Engineer: The target is a DUF1573 domain-containing protein from Cyclobacteriaceae, possibly a single domain of it: MMNYWLLAFFFTWGFLSEIHFPEGRLHDFGQIPQNKEVVHEFSIENTSSKKIRIVEVSTACGCTAVDFPKELAAGEMGKIKIRYDAKLMGIFKKHALVITTCEEQVHKLMISGEVVANKR

The starting design is a 92-residue minibinder: PKFSEEDLKEFEENGDEETIYNFLRKVYNENPEVFDEEDEEEAESRLEEIGMQLIIKYTKKEKDDEKRVEKRKKFVKIVKKAVKEVIKELRQ

Structure prediction before any mutation:
């Protein structure tokens, strides 16, 4: 007789993504002054039992993936550092797409905010 | 899920830059309600995400890990270029 608790645990592990973003995939900078760059670090975790490679972090115009780990060992945490130059005035929503070796889906990170005029 | 079986089969057999461009152009033209003309950056982001999902589905059959990484790096660049061209062409 199979143990339902072990089956439930095993099936849960089989459905979990191999990559987790413990602090989420969205960051709102709020209002930021024009031409003053801002940076956010997205935490990324390899929740699988094997090494994962981050093949590419594709960013929208004005954004730069300043730093990200090329690989994450099993259970390892890392940070994807996204910089925004804040040159264009107004409300912004910018994406970064994370392409890896072990995911069957693309992971989308988002930053948002509003670039406002500098004080005199 | 934007792929027909014929689209995926053609991509597997002729996965080149022109095939990717034609697919993304088709997706854009066939889904006007998704690609709201008022926000070009949102349309570009959505189209890019669809293109990247295609690459992942296409390349997961490659069993050699190094070849799969290399193919994904190459196709990411092609998708980014093709998205910009489709957006420029169809929003002009």
């Amino acid at each position: 007789m199979m143990n339902y608790w072990l089956l439930a645990f095993f099936f849960t592990w089989g459905f979990l993504s191999e990559i987790h973003f413990p602090e989420g995939r969205l960051h709102d900078f709020g209002q930021i002054p024009q031409n003053k760059e801002v940076v956010h670090e997205f935490s990324i975790e390899n929740t699988s039992s094997k090494k994962i490679r981050i093949v590419e972090v594709s960013t929208a115009c004005g954004c730069t993936a300043v730093d990200f780990p090329k690989e994450l060992a099993a259970g390892e945490m890392g940070k994807i550092k996204i910089r925004y130059d804040a040159k264009l005035m107004g409300i912004f929503k910018k994406h970064a797409l994370v392409i890896t070796t072990c995911e069957e889906q693309v992971h989308k990170l988002m930053i948002s905010g509003e670039v406002v005029a500098n004080k005199r | 899920p934007k792929f027909s079986e014929e689209d995926l089969k053609e991509f597997e057999e002729n996965g080149d830059e022109e095939t990717i461009y034609n697919f993304l152009r088709k997706v854009y033209n066939e889904n006007p309600e998704v690609f709201d003309e008022e926000d070009e950056e949102e349309a570009e982001s959505r189209l890019e995400e669809i293109g990247m999902q295609l690459i992942i589905k296409y390349t997961k059959k490659e069993k050699d890990d190094e070849k799969r990484v290399e193919k994904r790096k190459k196709f990411v660049k092609i998708v980014k270029k093709a998205v910009k061209e489709v957006i420029k062409e169809l929003r002009q």

How does it sit?

Analyst: Every structure and outcome here is computed, with no lab measurement behind it. The binder lays helices 4 and 5 across the target's strands and neighboring loops. In the middle, binder M52, I56 and V76 cover a patch formed by target I99 and V106, while V69 and K73 rest on target V55. Salt bridges surround them: binder E41 to target K94, E49 to K108, K60 to E104, and both D65 and E66 to R53.

Engineer: Taking that as the first template, does I56->L with E66->D improve recognition of the target?

Analyst: Yes, predicted recognition improves. Leucine stays against target V106 and trades contact with E104 for Q105, while the shorter aspartate still pairs with target R53. Both keep their chemistry, so the gain may come from a better fit at either site. This mutant becomes the template.

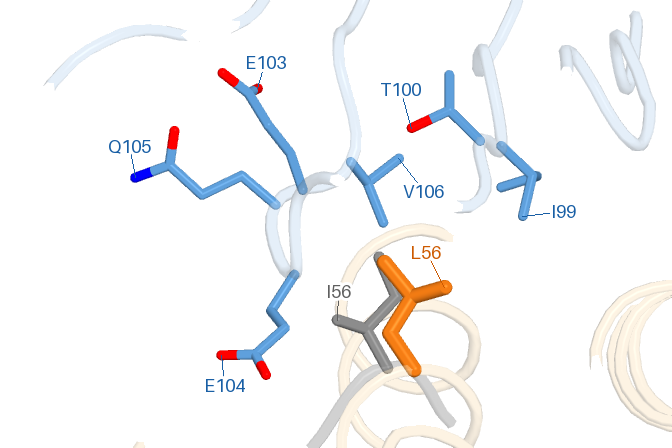
I56->L near target E104, Q105 and V106, with the old side chain gray, the new one orange and target residues blue. In every panel, a dashed line is a polar contact in that particular model; the discussion ignores those that don't recur across predictions.

Engineer: Is S45->V with D65->E a gain-of-affinity pair?

Analyst: Yes, modelled affinity rises. Valine gives up serine's hydrogen bond to target H95 but still lies against it. The longer glutamate keeps the salt bridge to target R53 and adds packing. These may outweigh binder R72 losing contact with target V55. Both substitutions join the template.

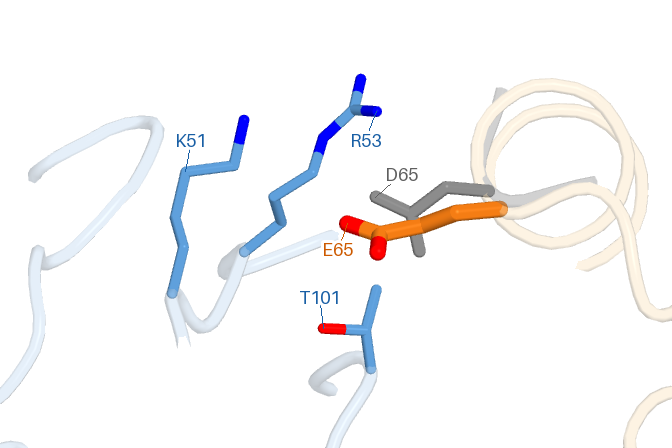
D65->E beside target K51, R53 and T101.

Engineer: Does L56->N with D66->W sacrifice binding strength?

Analyst: Yes, a great deal of predicted strength goes. In the template, L56 lies against target E104 and Q105. Asparagine hydrogen-bonds to the E104 backbone but leaves Q105, and tryptophan drops the R53 salt bridge without finding a steady partner. One new hydrogen bond seems poor compensation.

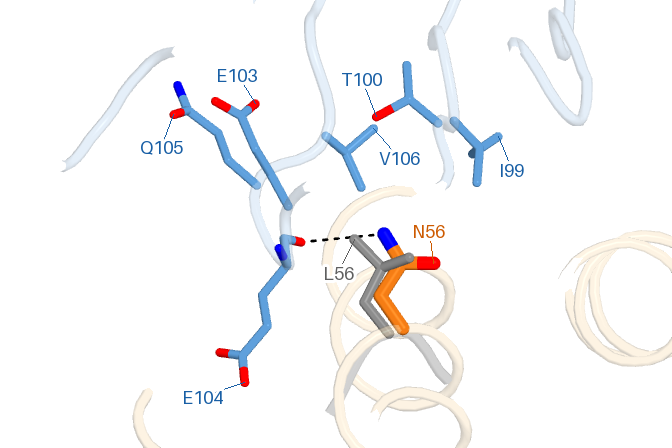
L56->N near target E104, Q105 and V106.

Engineer: Assess whether M52->R with L56->M damages binding.

Analyst: It does, severely, in the prediction. The binder has no reliable placement, so new contacts can't be read. M52 covers target I99 and V106 in the template, and a charge on that nonpolar patch is the likelier problem.

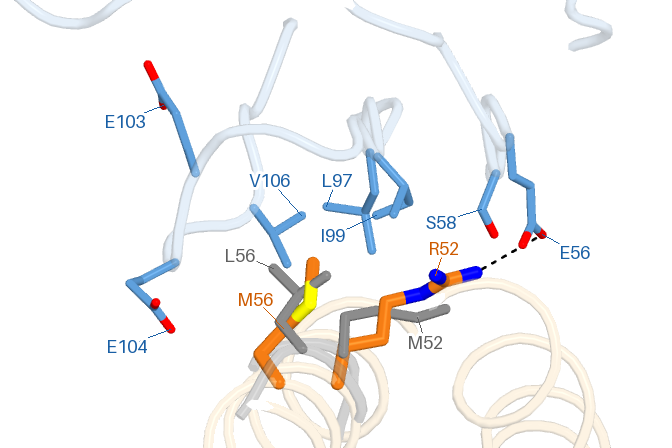
M52->R and L56->M near target L97, I99, E104 and V106.

Engineer: Does the target get recognized better with E49->W and M52->I?

Analyst: No, computed recognition worsens. Tryptophan lies on target V106 but gives up the salt bridge to K108. Isoleucine still touches I99 and V106. The lost charge pair may be the cost, though isoleucine's branched shape could also fit less well.

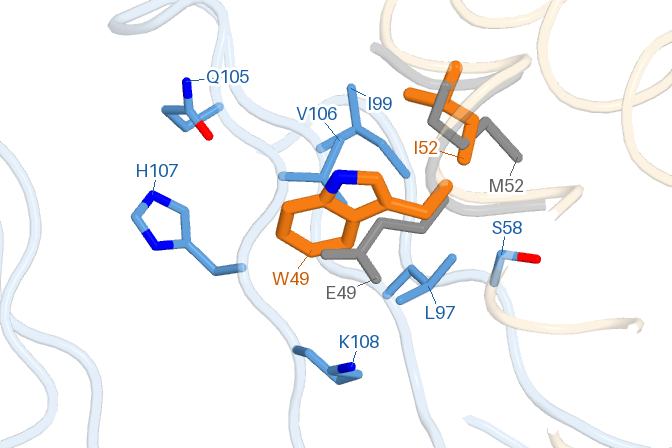
M52->I and E49->W near target L97, I99, V106 and K108.

Engineer: Is there an affinity gain from E41->Y with V76->R?

Analyst: No, predicted affinity falls sharply, and the docking becomes uncertain. Tyrosine cannot form E41's salt bridge with target K94. Arginine puts a long, charged chain where valine meets target E56 and I99, and may not fit despite the nearby acid.

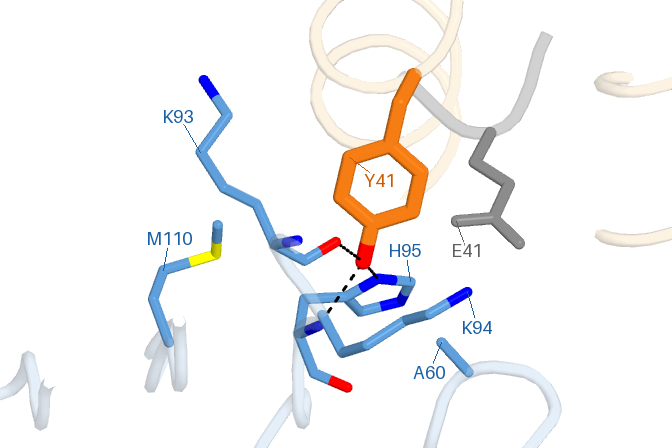
E41->Y near target K93, K94 and H95.

Engineer: Does Q53->W with K80->E give up strength?

Analyst: Yes, the modelled binding is weaker. Binder position 53 only grazes the target with either side chain, and glutamate keeps lysine's hydrogen bond to target S58 but loses the packing there. Binder E48 and K57 actually gain contacts, so the contacts explain this only partly.

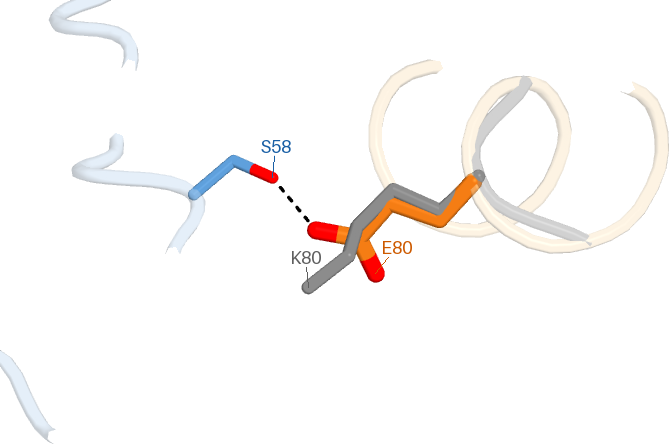
K80->E beside target S58, with the old binder laid onto the new pose.

Engineer: Assess whether E41->A with E48->Y harms binding.

Analyst: It does; predicted binding suffers badly. Alanine loses the bridge to target K94. Tyrosine preserves the hydrogen bond to target S58 and the packing on L97, but binder V76 comes off I99 while R68 and R72 reach T101. The larger ring may be shifting the binder.

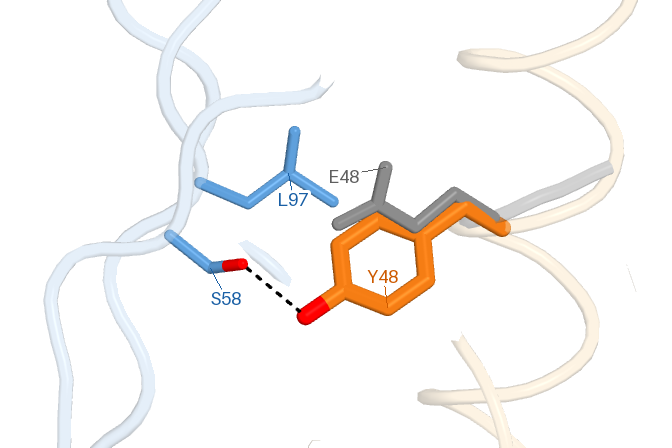
E48->Y beside target S58 and L97.

Engineer: Do E49->Q and K73->Y confer improved recognition?

Analyst: No, recognition is predicted to be far poorer, with no dependable binding mode. Glutamine has glutamate's size but lacks the charge that pairs with target K108. Tyrosine replaces a flexible chain on target V55 with a rigid ring. Either could be responsible.

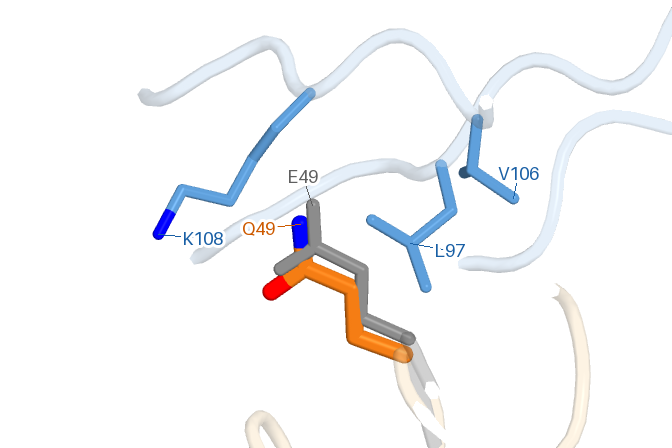
E49->Q near target L97, V106 and K108.

Engineer: Does K60->H with E65->A raise affinity?

Analyst: No, it greatly reduces computed affinity. Histidine touches target E103 and E104 but, being mostly neutral, loses the E104 salt bridge. Alanine hardly reaches target R53, and binder M52 leaves V106. Removing two charge pairs probably loosens this end of the interface.

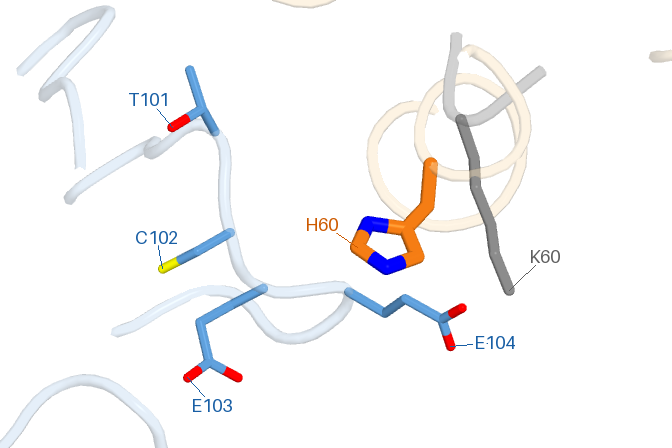
K60->H beside target T101, C102, E103 and E104.

Engineer: Is strength sacrificed by E42->N with V69->K?

Analyst: Yes, heavily, as modelled, and the binder finds no convincing position. E42 only brushes target H95 in the template, whereas V69 sits on target R53 and V55. I suspect the lysine, which puts a positive charge beside an arginine.

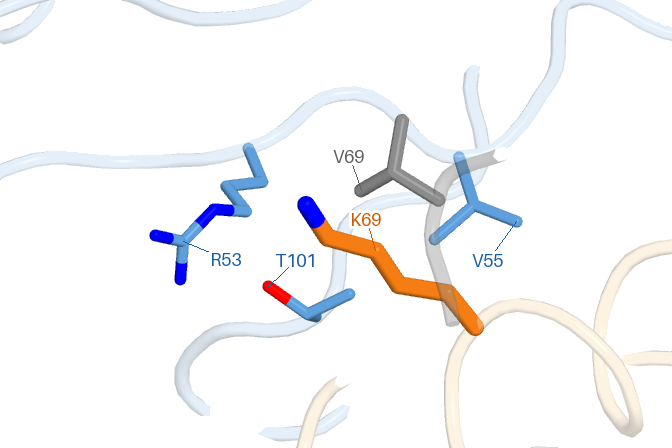
V69->K near target R53, V55 and T101.

Engineer: Assess whether L56->M with K73->Q damages binding.

Analyst: It does; expected binding declines. Methionine keeps target E104 and exchanges Q105 for I99, and glutamine lies on target V55 just as lysine does. These small differences don't clearly account for the drop.

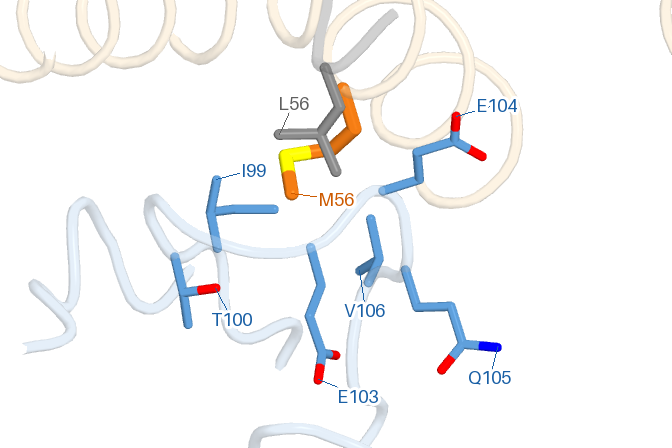
L56->M near target I99, E104 and Q105.

Engineer: Does E48->L with K73->Y improve recognition?

Analyst: No, modelled recognition is much worse. Leucine keeps target L97 but cannot hydrogen-bond to S58, and tyrosine scarcely meets V55 or E56. Binder M52, E65 and V69 each lose some packing, suggesting that both helices seat poorly.

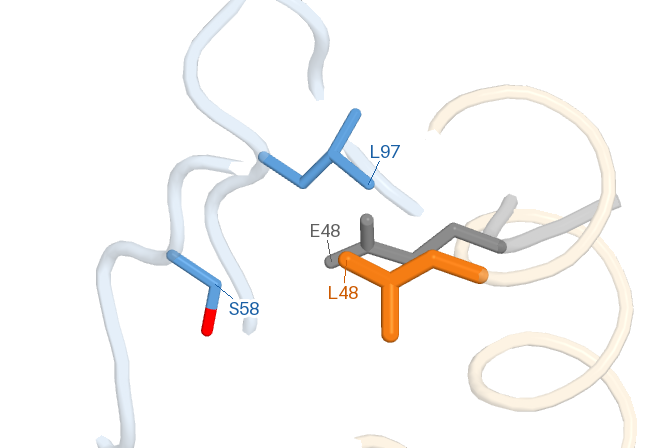
E48->L beside target S58 and L97.

Engineer: Is E41->D with R72->Y a gain-of-affinity pair?

Analyst: No, predicted affinity drops steeply, and the arrangement is too uncertain to read. Aspartate keeps the charge but may fall short of target K94. Tyrosine may be unable to reproduce arginine's hydrogen bond to the backbone of target T100.

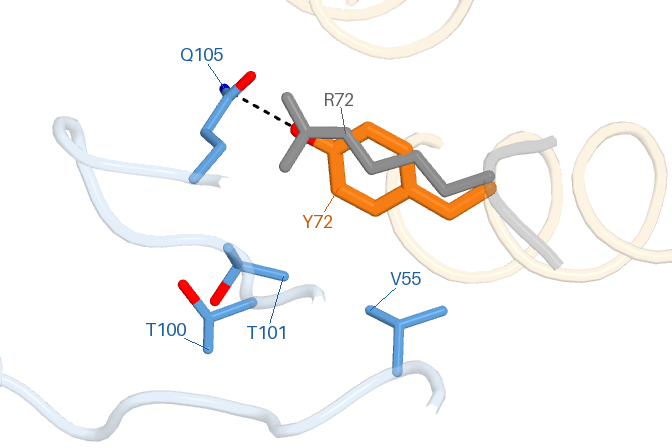
R72->Y near target V55, T100, T101 and Q105.

Engineer: Does L56->M with E65->S cost binding strength?

Analyst: Yes, computed strength falls. Methionine again trades target Q105 for I99, and serine loses both the salt bridge and the packing on R53. All three mutants with M56 fare worse than the template, though each has a second substitution that could be the cause.

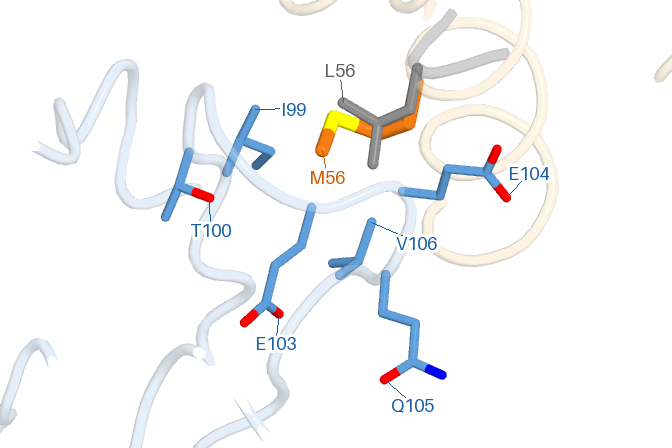
L56->M near target I99, E104, Q105 and V106.

Engineer: Assess whether V45->H with V69->E hurts binding.

Analyst: It does, by a wide margin in the prediction. Yet histidine adds a hydrogen bond to target H95 and packing on A60, and glutamate bridges to R53 while staying on V55. The contacts don't explain the loss. Perhaps partly burying polar groups costs more than the new bonds return.

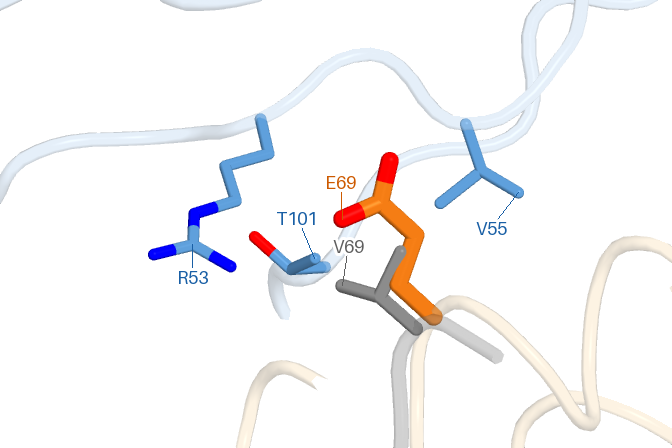
V69->E near target R53, V55 and T101.

Engineer: Does E49->L with L56->P confer better recognition?

Analyst: No, predicted recognition worsens greatly. Leucine, like tryptophan earlier, exchanges the bridge to target K108 for packing on V106. Proline makes only glancing contact with target E103 and E104 and, lacking a backbone NH, probably distorts helix 4.

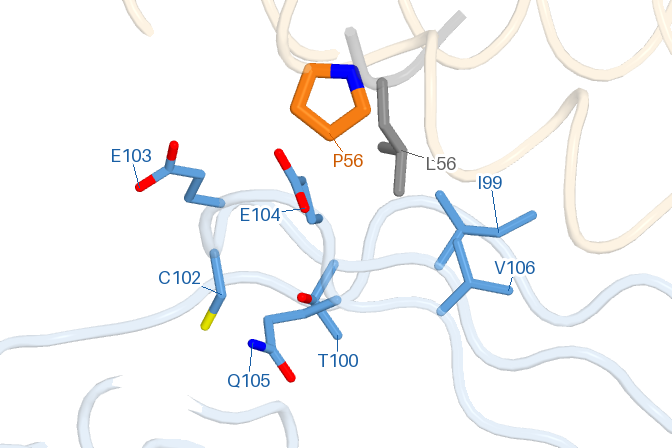
L56->P near target E103, E104, Q105 and V106.

Engineer: Is affinity gained with M52->L and V76->A?

Analyst: Yes, modelled affinity improves. Leucine keeps target I99 and V106 and adds L97, while alanine largely withdraws from E56 and I99. Binder L56 now reaches I99, and K80 hydrogen-bonds to the backbone of target T59. Less bulk at 76 may let the leucines settle in, but the two effects can't be separated. This mutant is the new template.

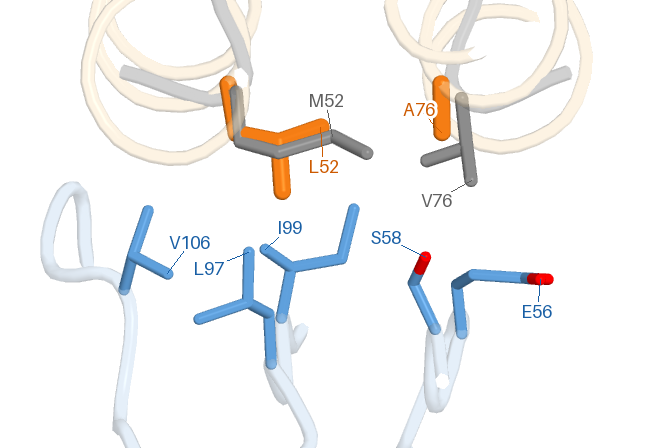
M52->L and V76->A near target E56, L97, I99 and V106.

Engineer: Does D16->S with V83->A sacrifice strength?

Analyst: No, predicted strength is about the same. Binder position 16 is in a loop and 83 is on helix 5, and neither holds a steady target contact before or after. The template stays as it is.

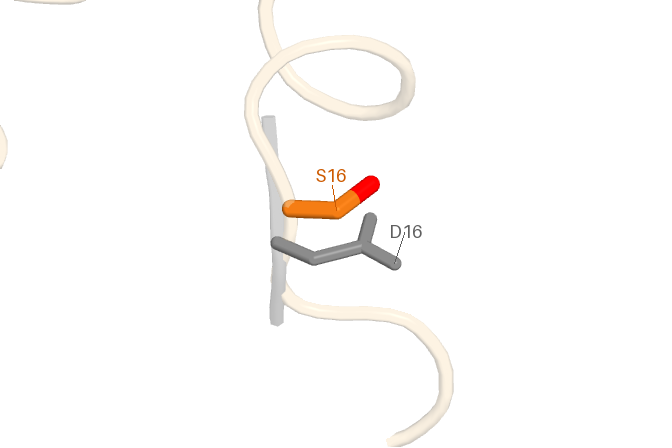
D16->S, with no target residue close enough to be drawn.

Engineer: Which design comes out best overall?

Analyst: The one carrying S45->V, M52->L, I56->L, D65->E, E66->D and V76->A. It is predicted to bind far better than the start, with a confidently modelled interface.

Its sequence is: PKFSEEDLKEFEENGDEETIYNFLRKVYNENPEVFDEEDEEEAEVRLEEIGLQLILKYTKKEKDEDKRVEKRKKFAKIVKKAVKEVIKELRQ

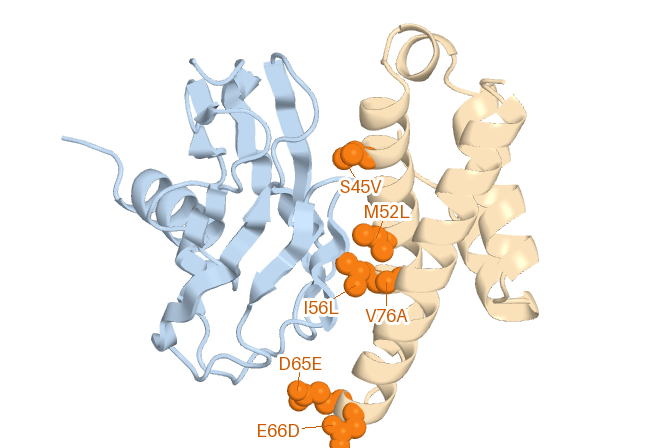
The whole final complex, with the target pale blue, the binder pale orange and side chains that differ from the start as orange spheres.

Engineer: So what does this target want from a binder?

Analyst: The predictions favor a compact nonpolar center, though the substitutions come in pairs, so each preference is an inference. Leucines at binder 52 and 56 together cover target L97, I99 and V106, with a small alanine nearby at 76. Valine suits 45, against target H95, and 69, against R53 and V55.

Around that center they favor complementary charges: binder E41 for target K94, E49 for K108, K60 for E104, and E65 and D66 for R53. Binder E48 hydrogen-bonds to target S58, R72 and K80 reach the target backbone, and K73 lies on V55.

They disfavor trading those salt bridges for neutral side chains, putting a charge at 52, 69 or 76, and placing proline in helix 4. Every mutant that introduces a tryptophan or tyrosine also fares worse. The modelled gains come with modest changes of size and shape that leave the charge pairs intact.